The target is a bacterial protein containing a polymerase beta nucleotidyltransferase domain, and the sequence here may cover just one domain. The binding site runs along a helix, through the following loop and into a strand.

Target sequence: MTTEQQIVATFLPFAPEKIILFGSQAHGGNDEFSDIDLIIVYKTEKRFMDRLRDLYMAWNFSKAVDILAYTPDEFNMMIRENPFIQDAVANGKTLYARPH

Starting binder, a helical miniprotein of 89 residues: MSEKEYNRLAKELLKLYLKQLKAYGKLIRVARKYGLDVEKVKEIAYEKMTEFLKKLETMTLEESIEEAKKEIKEVRELIEEVEKEEEKR

A model of the two together, with the target as the first chain:
């Protein structure tokens, strides 16, 4: 399985709206560089720290992940107002998007 | 406490919490590397993180930071112990 397949397979059970790979891994950065940077968008009533616990504990593979976990409403706001998230989305790779 | 000082401590706690999550992530990956019961290790990690989050409900930010540092140290020591035991085989 490729790294992208591992990511999708790991997080698909959370029923995400979107999974975005960003940072060095999204731009053909070498595997020897750093952690996998992810934005995971999914519906949840859990607090931010509880989301991170759930998602981080699901990951089993050798390369470490850094996860940002947003609800769809939070993500829509971040895209409008947060320069870091705007850049991450603009330069990132969408690995999964739920069909409408 | 000023709003600026509160925000500084909250950022510190989040940084430590991420380190704690990554430390448990490494424990899970070490369990997989050596063919240990990964699902049991994941269950233990989840329970420990849940207990940690409950403790924070009754702690100040400063107490929470120290608790996070303590947990990180304990998990790192456990990782080292597991690696040491498995390398003897």

The site offers hydrophobic surface at target Met49, Leu52, Tyr56, Met57, Trp59 and Phe61, among charged residues such as Arg53 and Asp66. The binder meets it with its first two helices. Every structure and binding effect described here is computed, not measured. Each variant is made from, and compared with, the best design so far, the incumbent. All mutations are in the binder.

What happens when Ala45 goes to Val and Met49 to Phe in the binder's second helix?

Result: The variant is predicted to bind far more weakly, and the starting design stays. Binder Ala45 grazes target Met57, and binder Met49 rests against target Arg53. Bulkier replacements may crowd this face, but the variant has no reliable modelled placement in which to check that.

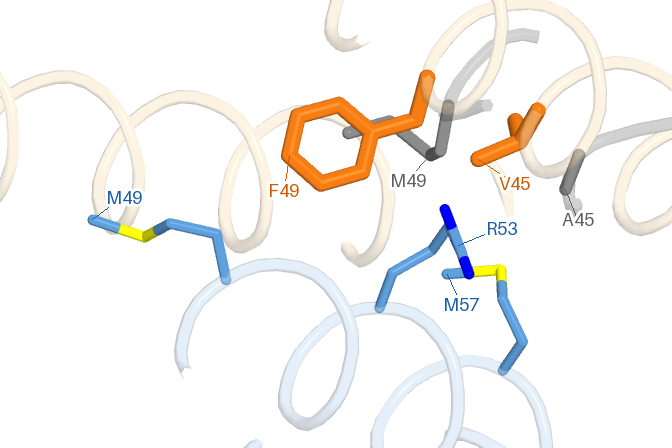
Binder Met49 to Phe and Ala45 to Val beside target Met49, Arg53 and Met57, with old side chains gray, new ones orange and target residues blue. These views use one predicted model apiece and draw its polar contacts as dashes; some don't hold up in repeat predictions, and the text doesn't count them.

How about Lys42 to Arg and Glu57 to Asp, which keep their charges on the same helix?

Result: Computed binding goes up, and both mutations enter the incumbent. Lys42 hydrogen-bonds to target Asn60, whereas Arg42 lies against target Met57 and bonds to its backbone. Glu57 has no steady partner, but Asp57 forms a salt bridge with target Arg47. Binder Ile28 also gains contact with target Asn60. Either mutation, or both, could be responsible.

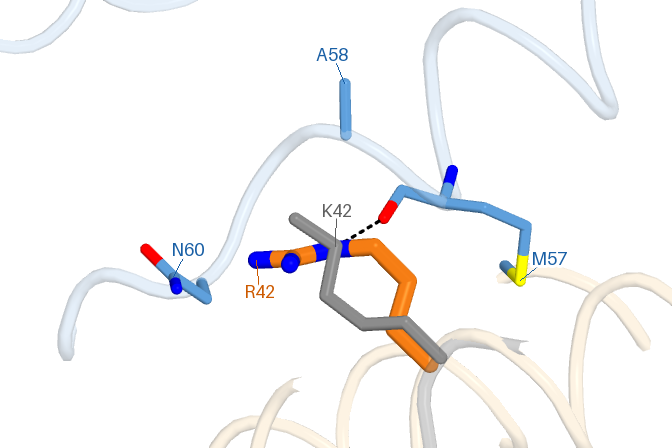
Lys42 to Arg, with target Met57, Ala58 and Asn60.

What if Tyr46, mid-helix, becomes Lys while Asp57 returns to Glu?

Result: The pair is predicted to be very damaging, and no dependable binding geometry emerges. Tyr46 hydrogen-bonds to target Arg53 and Asp54 and lies across them and Met57. Lysine would trade that ring for a positive charge near the target's arginine, a plausible problem, though the Asp57 that pairs with target Arg47 is replaced too.

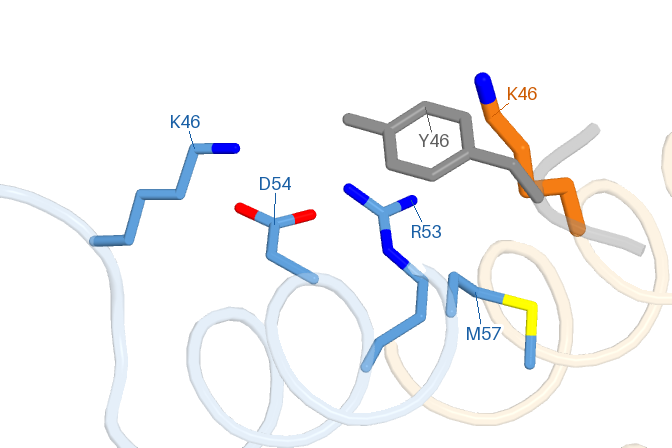
Binder Tyr46 to Lys, with the target's own Lys46, Arg53, Asp54 and Met57.

What follows from Gly25 to Gln in the first helix, with Met59 to Arg in a loop?

Result: This variant is predicted to bind more tightly and becomes the incumbent. Gly25 only brushes target Met57, while Gln25 reaches target Trp59 and hydrogen-bonds to the backbone of target Val65. Binder Lys22 settles against target Tyr56 and Asp66 as binder Leu18 eases off that tyrosine. Binder position 59 has no steady contact either way, so the glutamine is the likelier contributor, though it is not tested alone.

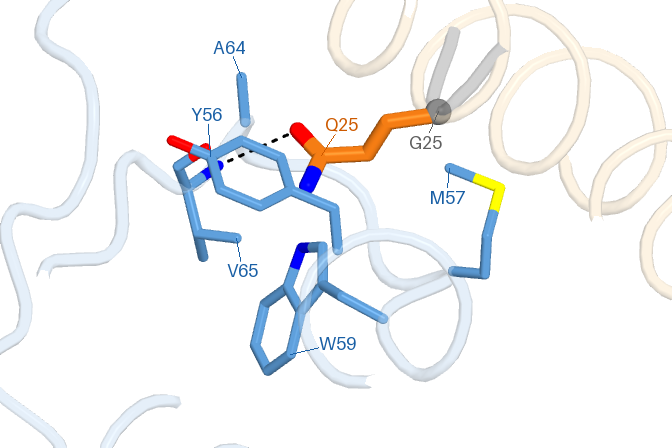
Gly25 to Gln, with target Tyr56, Met57, Trp59, Ala64 and Val65.

Where do Gln25 to Lys and Arg42 to Leu take the design?

Result: Computed binding falls sharply, and the variant cannot be placed with confidence. In the incumbent, Gln25 bonds to the target backbone at Val65, and Arg42 does so at Met57 and Ala58. A leucine side chain cannot hydrogen-bond, and lysine lacks glutamine's neutral amide, so both anchors may be compromised.

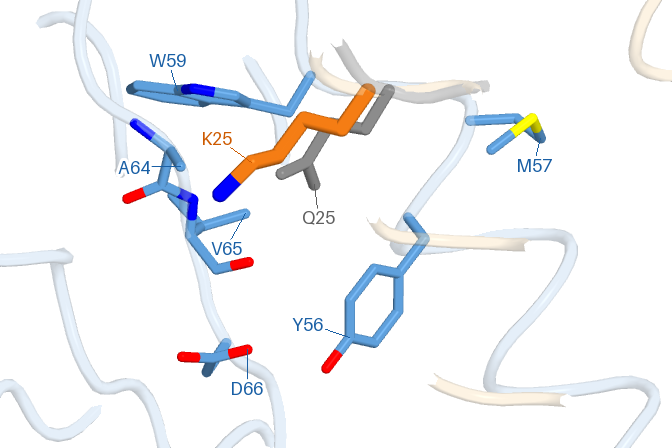
Gln25 to Lys overlaid on the incumbent's pose, with target Tyr56, Met57, Trp59, Ala64, Val65 and Asp66.

What do Tyr6 to Leu and Arg8 to Lys do, early in the first helix?

Result: They are predicted to be tolerated, with binding about the same, and are not kept. Neither position holds a lasting contact with the target before or after, which probably explains the indifference.

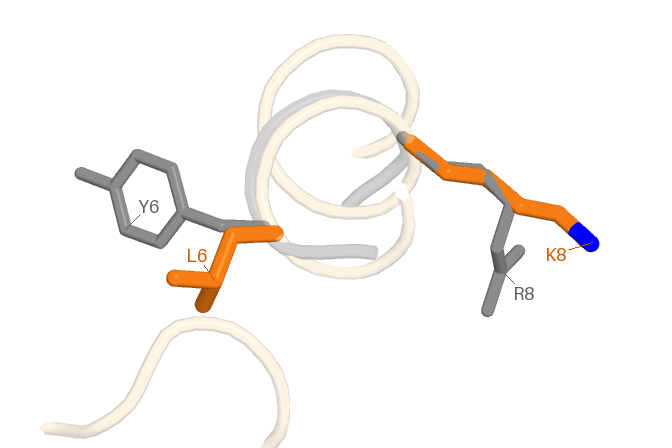
Tyr6 to Leu and Arg8 to Lys, with no target residue near enough to draw.

Farther along that helix, how do Leu18 to Met and Leu21 to His fare?

Result: Together they are predicted to diminish binding greatly, leaving no trustworthy model of the complex. Leu18 only skims target Leu52 and Tyr56, but Leu21 nestles among target Leu52, Arg53 and Tyr56. A polar histidine ring probably suits that largely greasy patch poorly, although the mutations are not separated.

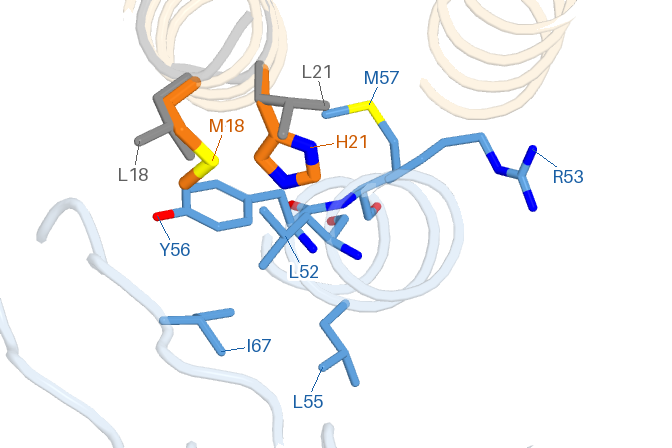
Leu21 to His and Leu18 to Met overlaid on the incumbent's pose, with target Leu52, Arg53, Leu55, Tyr56, Met57 and Ile67.

And Leu21 to Phe on its own?

Result: Binding is predicted to be far weaker, again without a reliable placement. Here the loss belongs to position 21 alone. Phenylalanine is hydrophobic too, so the space among target Leu52, Arg53 and Tyr56 seems to select for shape, favoring a compact branched chain over a broad, rigid ring.

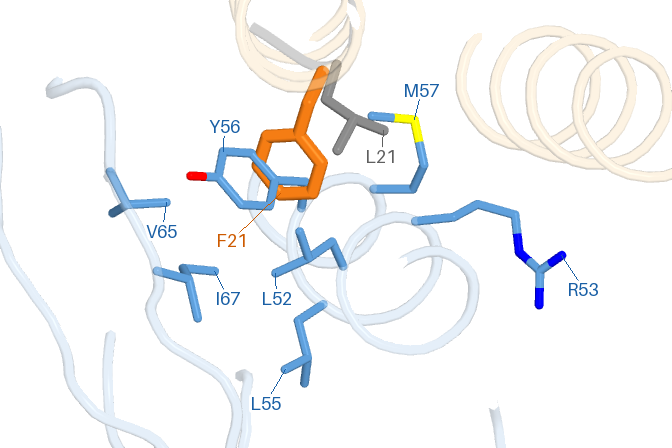
Leu21 to Phe overlaid on the incumbent's pose, with target residues including Leu52, Arg53 and Tyr56.

What comes of Arg29 to Lys in the first helix and Thr50 to Val in the second?

Result: Computed binding goes down steeply. Arg29 spreads over the target loop at Asn60, Phe61, Ser62 and Ala64, while Lys29 scarcely reaches Ser62. Val50 sits closer against target Arg53 than threonine does, but binder Gln25 loses its hold on target Trp59 and Val65. Since charge is preserved, arginine's length and flat guanidinium group may be what the loop favors.

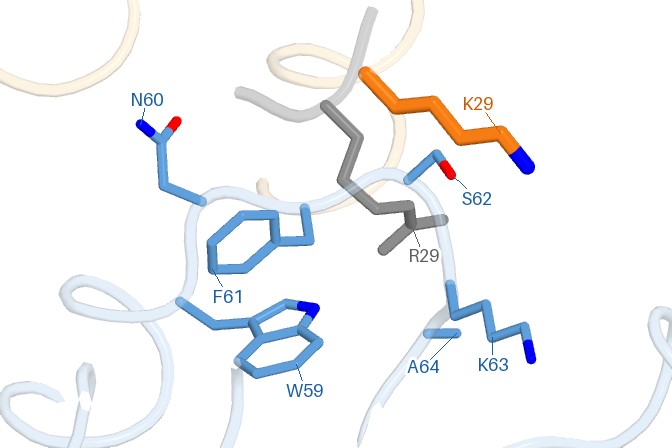
Arg29 to Lys, with the target loop from Trp59 to Ala64.

Suppose Arg29 goes to Leu instead, with Leu53 to Lys in the second helix?

Result: The variant is predicted to bind more weakly. Leu29 keeps only the Phe61 and Ser62 part of the target loop. Leu53 lies against target Met49, Asp50 and Arg53; Lys53 keeps the methionine contact and forms a salt bridge with the aspartate, but approaches the like-charged target Arg47. Repulsion and reduced loop coverage may outweigh the new bridge.

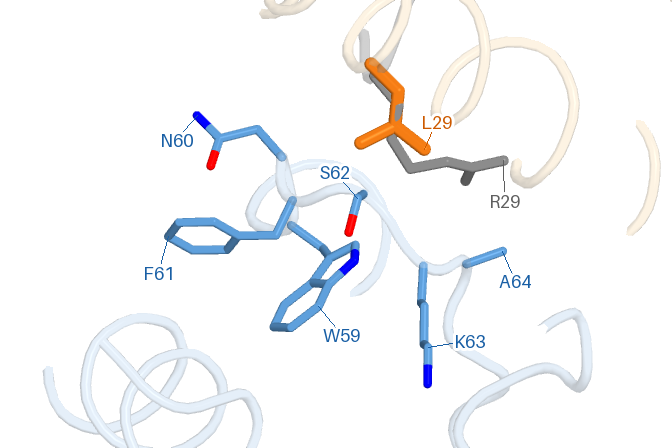
Arg29 to Leu, with target Trp59 through Ala64.

How does the first helix respond to Gln25 to Arg with Ile28 to Val?

Result: The combination is predicted to be severely damaging, and its position on the target is uncertain. Arginine puts a longer, charged chain where Gln25 meets target Trp59 and Val65, and valine shortens the side chain touching target Met57 and Asn60. Either could spoil the fit.

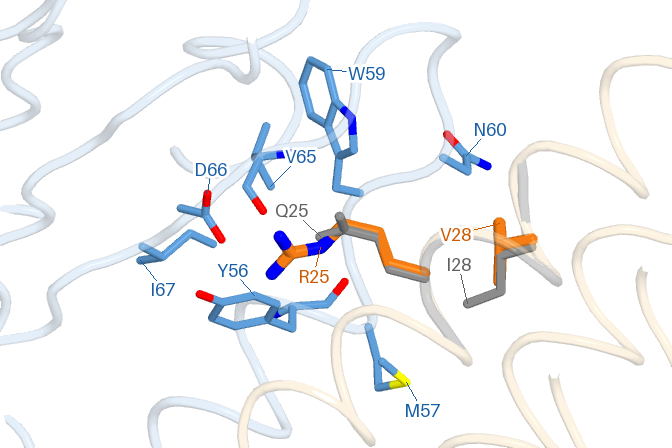
Gln25 to Arg and Ile28 to Val overlaid on the incumbent's pose, with target residues including Met57, Trp59, Asn60 and Val65.

What is the effect of Glu67 to Asp in the third helix?

Result: Computed binding is essentially unchanged, and the incumbent stays. Neither acid engages the target steadily, so shortening the side chain presumably costs the interface nothing.

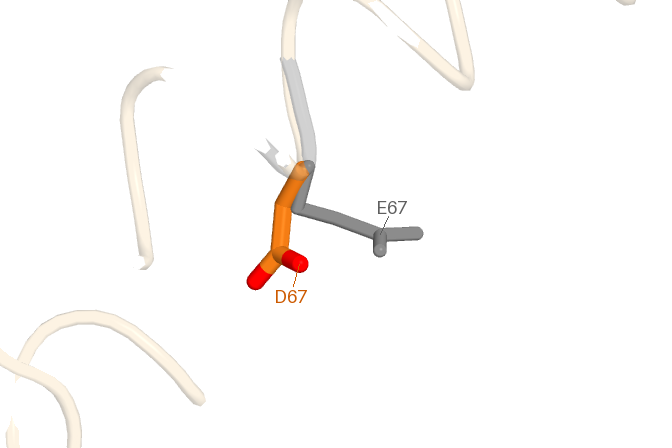
Glu67 to Asp, with no target residue within drawing distance.

What does Tyr6 to Leu do by itself?

Result: It is predicted to be tolerated, with no real gain, and is not carried forward. As in the earlier pairing, neither the ring nor its replacement has a steady target partner.

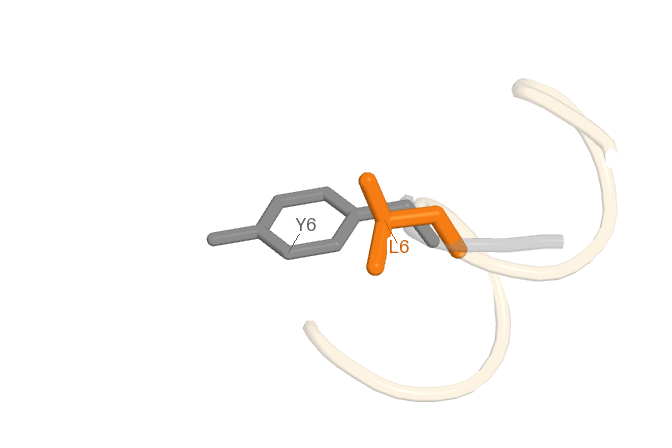
Tyr6 to Leu, with no target residue close enough to show.

What about Tyr17 to Gln and Leu21 to Met, a turn apart on the first helix?

Result: They are predicted to diminish binding substantially. Tyr17 touches target Met49 and Leu52 and hydrogen-bonds to the methionine's backbone; Gln17 merely touches the methionine. Met21 keeps leucine's partners and adds target Met49, while binder Leu53 and Leu56 lose target Arg53 and Met49, respectively. These contacts do not settle which mutation is costly.

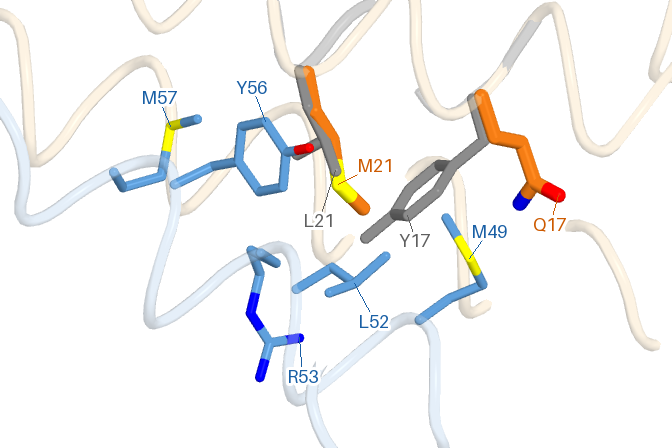
Leu21 to Met and Tyr17 to Gln, with target Met49, Leu52, Arg53, Tyr56 and Met57.

How does Tyr17 to Phe fare alongside Ala45 to Ile?

Result: Computed binding goes down. Phe17 still lies against target Met49 and Leu52 but lacks the hydroxyl for the backbone bond. Ile45 meets target Met57 more fully than alanine, yet binder Leu21 loses target Arg53, and binder Lys22 loses its snug fit with target Tyr56 and Asp66. Added bulk at position 45 may shift the binder's seating, though neither mutation is isolated.

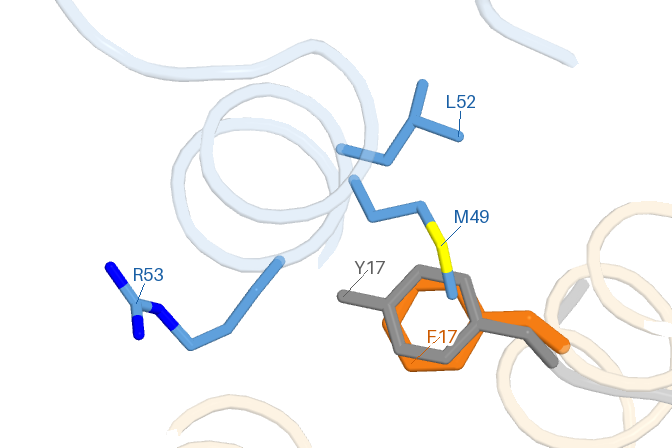
Tyr17 to Phe, with target Met49, Leu52 and Arg53.

What happens with Leu21 to Tyr and Tyr46 to Lys, one on each contacting helix?

Result: The variant is predicted to bind much more weakly, and in a different orientation. Leu21 and Tyr46 both grip the target helix around Arg53. Their replacements instead meet target Phe61, with Tyr21 also touching target Ala64 and bonding to the backbone of target Lys63. The new loop contacts apparently do not replace the original fit.

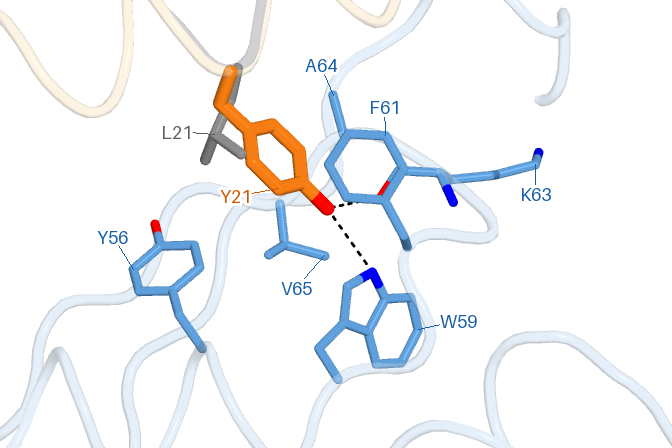
Leu21 to Tyr, the incumbent overlaid on the variant's pose, with target Tyr56, Trp59, Phe61, Lys63, Ala64 and Val65.

Where do Gln25 to Met and Asp57 to Trp lead?

Result: Computed binding drops a long way, with no convincing arrangement of the complex. Methionine is about glutamine's size but cannot reproduce its hydrogen bond to target Val65. Tryptophan brings a large neutral ring where Asp57, in this incumbent, lightly touches target Arg47. Lost polarity at either position could matter.

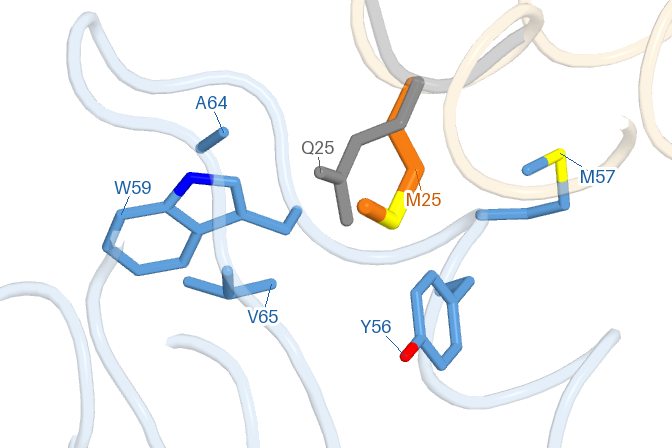
Gln25 to Met overlaid on the incumbent's pose, with target Tyr56, Met57, Trp59, Ala64 and Val65.

What does Tyr17 to Asn do on its own?

Result: It is predicted to boost binding and joins the incumbent. Asn17 still touches target Met49 but gives up the backbone hydrogen bond and target Leu52. Binder Leu21 gains target Met49, and binder Ala45 and Met49 close against target Met57, while binder Leu53 and Leu56 lose target Arg53 and Met49. The helices may seat differently, but the contacts do not fully explain the gain. Tyrosine's hydrogen bond is evidently dispensable, which casts suspicion on the partner mutations in the Gln17 and Phe17 variants.

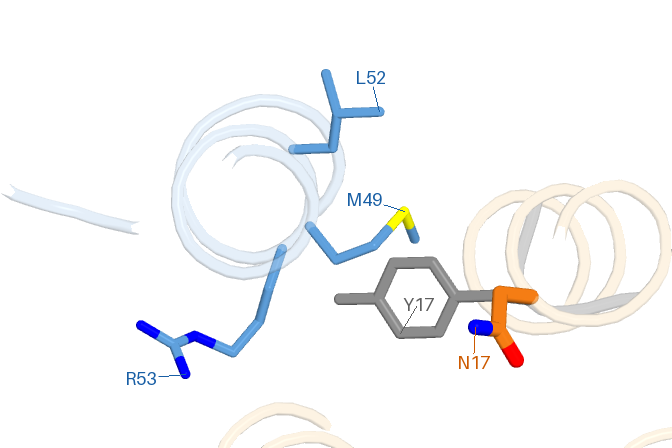
Tyr17 to Asn, with target Met49, Leu52 and Arg53.

This variant is the best overall and is predicted to bind far more tightly than the start. It carries Tyr17 to Asn, Gly25 to Gln, Lys42 to Arg, Glu57 to Asp and Met59 to Arg.

Final sequence: MSEKEYNRLAKELLKLNLKQLKAYQKLIRVARKYGLDVEKVREIAYEKMTEFLKKLDTRTLEESIEEAKKEIKEVRELIEEVEKEEEKR

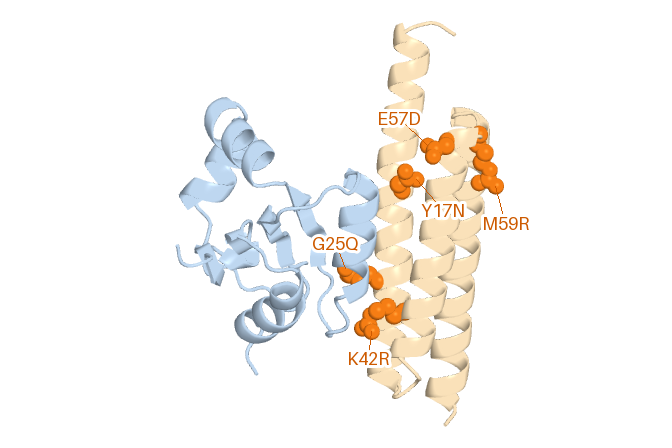
The final complex, target pale blue and binder pale orange, with side chains that differ from the start as orange spheres.

What, then, does this target want from a binder? Along the target helix, the predictions favor a closely fitted leucine at binder position 21, against target Met49, Leu52, Arg53 and Tyr56, with a small asparagine nearby at 17. They favor keeping binder Tyr46, which offers target Arg53 both a ring and a hydrogen bond. Binder Tyr24, Ile28, Ala45 and Met49 surround target Met57 with nonpolar surface.

Along the target's loop and strand, the predictions favor long polar side chains that both cover surface and hydrogen-bond to backbone: binder Gln25 to target Tyr56 and Val65, Arg29 to target Ser62, and Arg42 to target Met57 at the helix end. Complementary charges complete the rim, with binder Lys22 facing target Asp35 and Asp66, and binder Asp57 facing target Arg47.

The clearest thing to avoid is a ring at binder position 21. On the less certain evidence of paired mutations, the predictions also disfavor methionine there, positive charge at 25, 46 or 53, extra bulk at 45, and giving up the amide at 25 or the arginines at 29 and 42. Binder positions 6, 8 and 67 lie outside the interface, and the mutations tried there leave computed binding about where it is.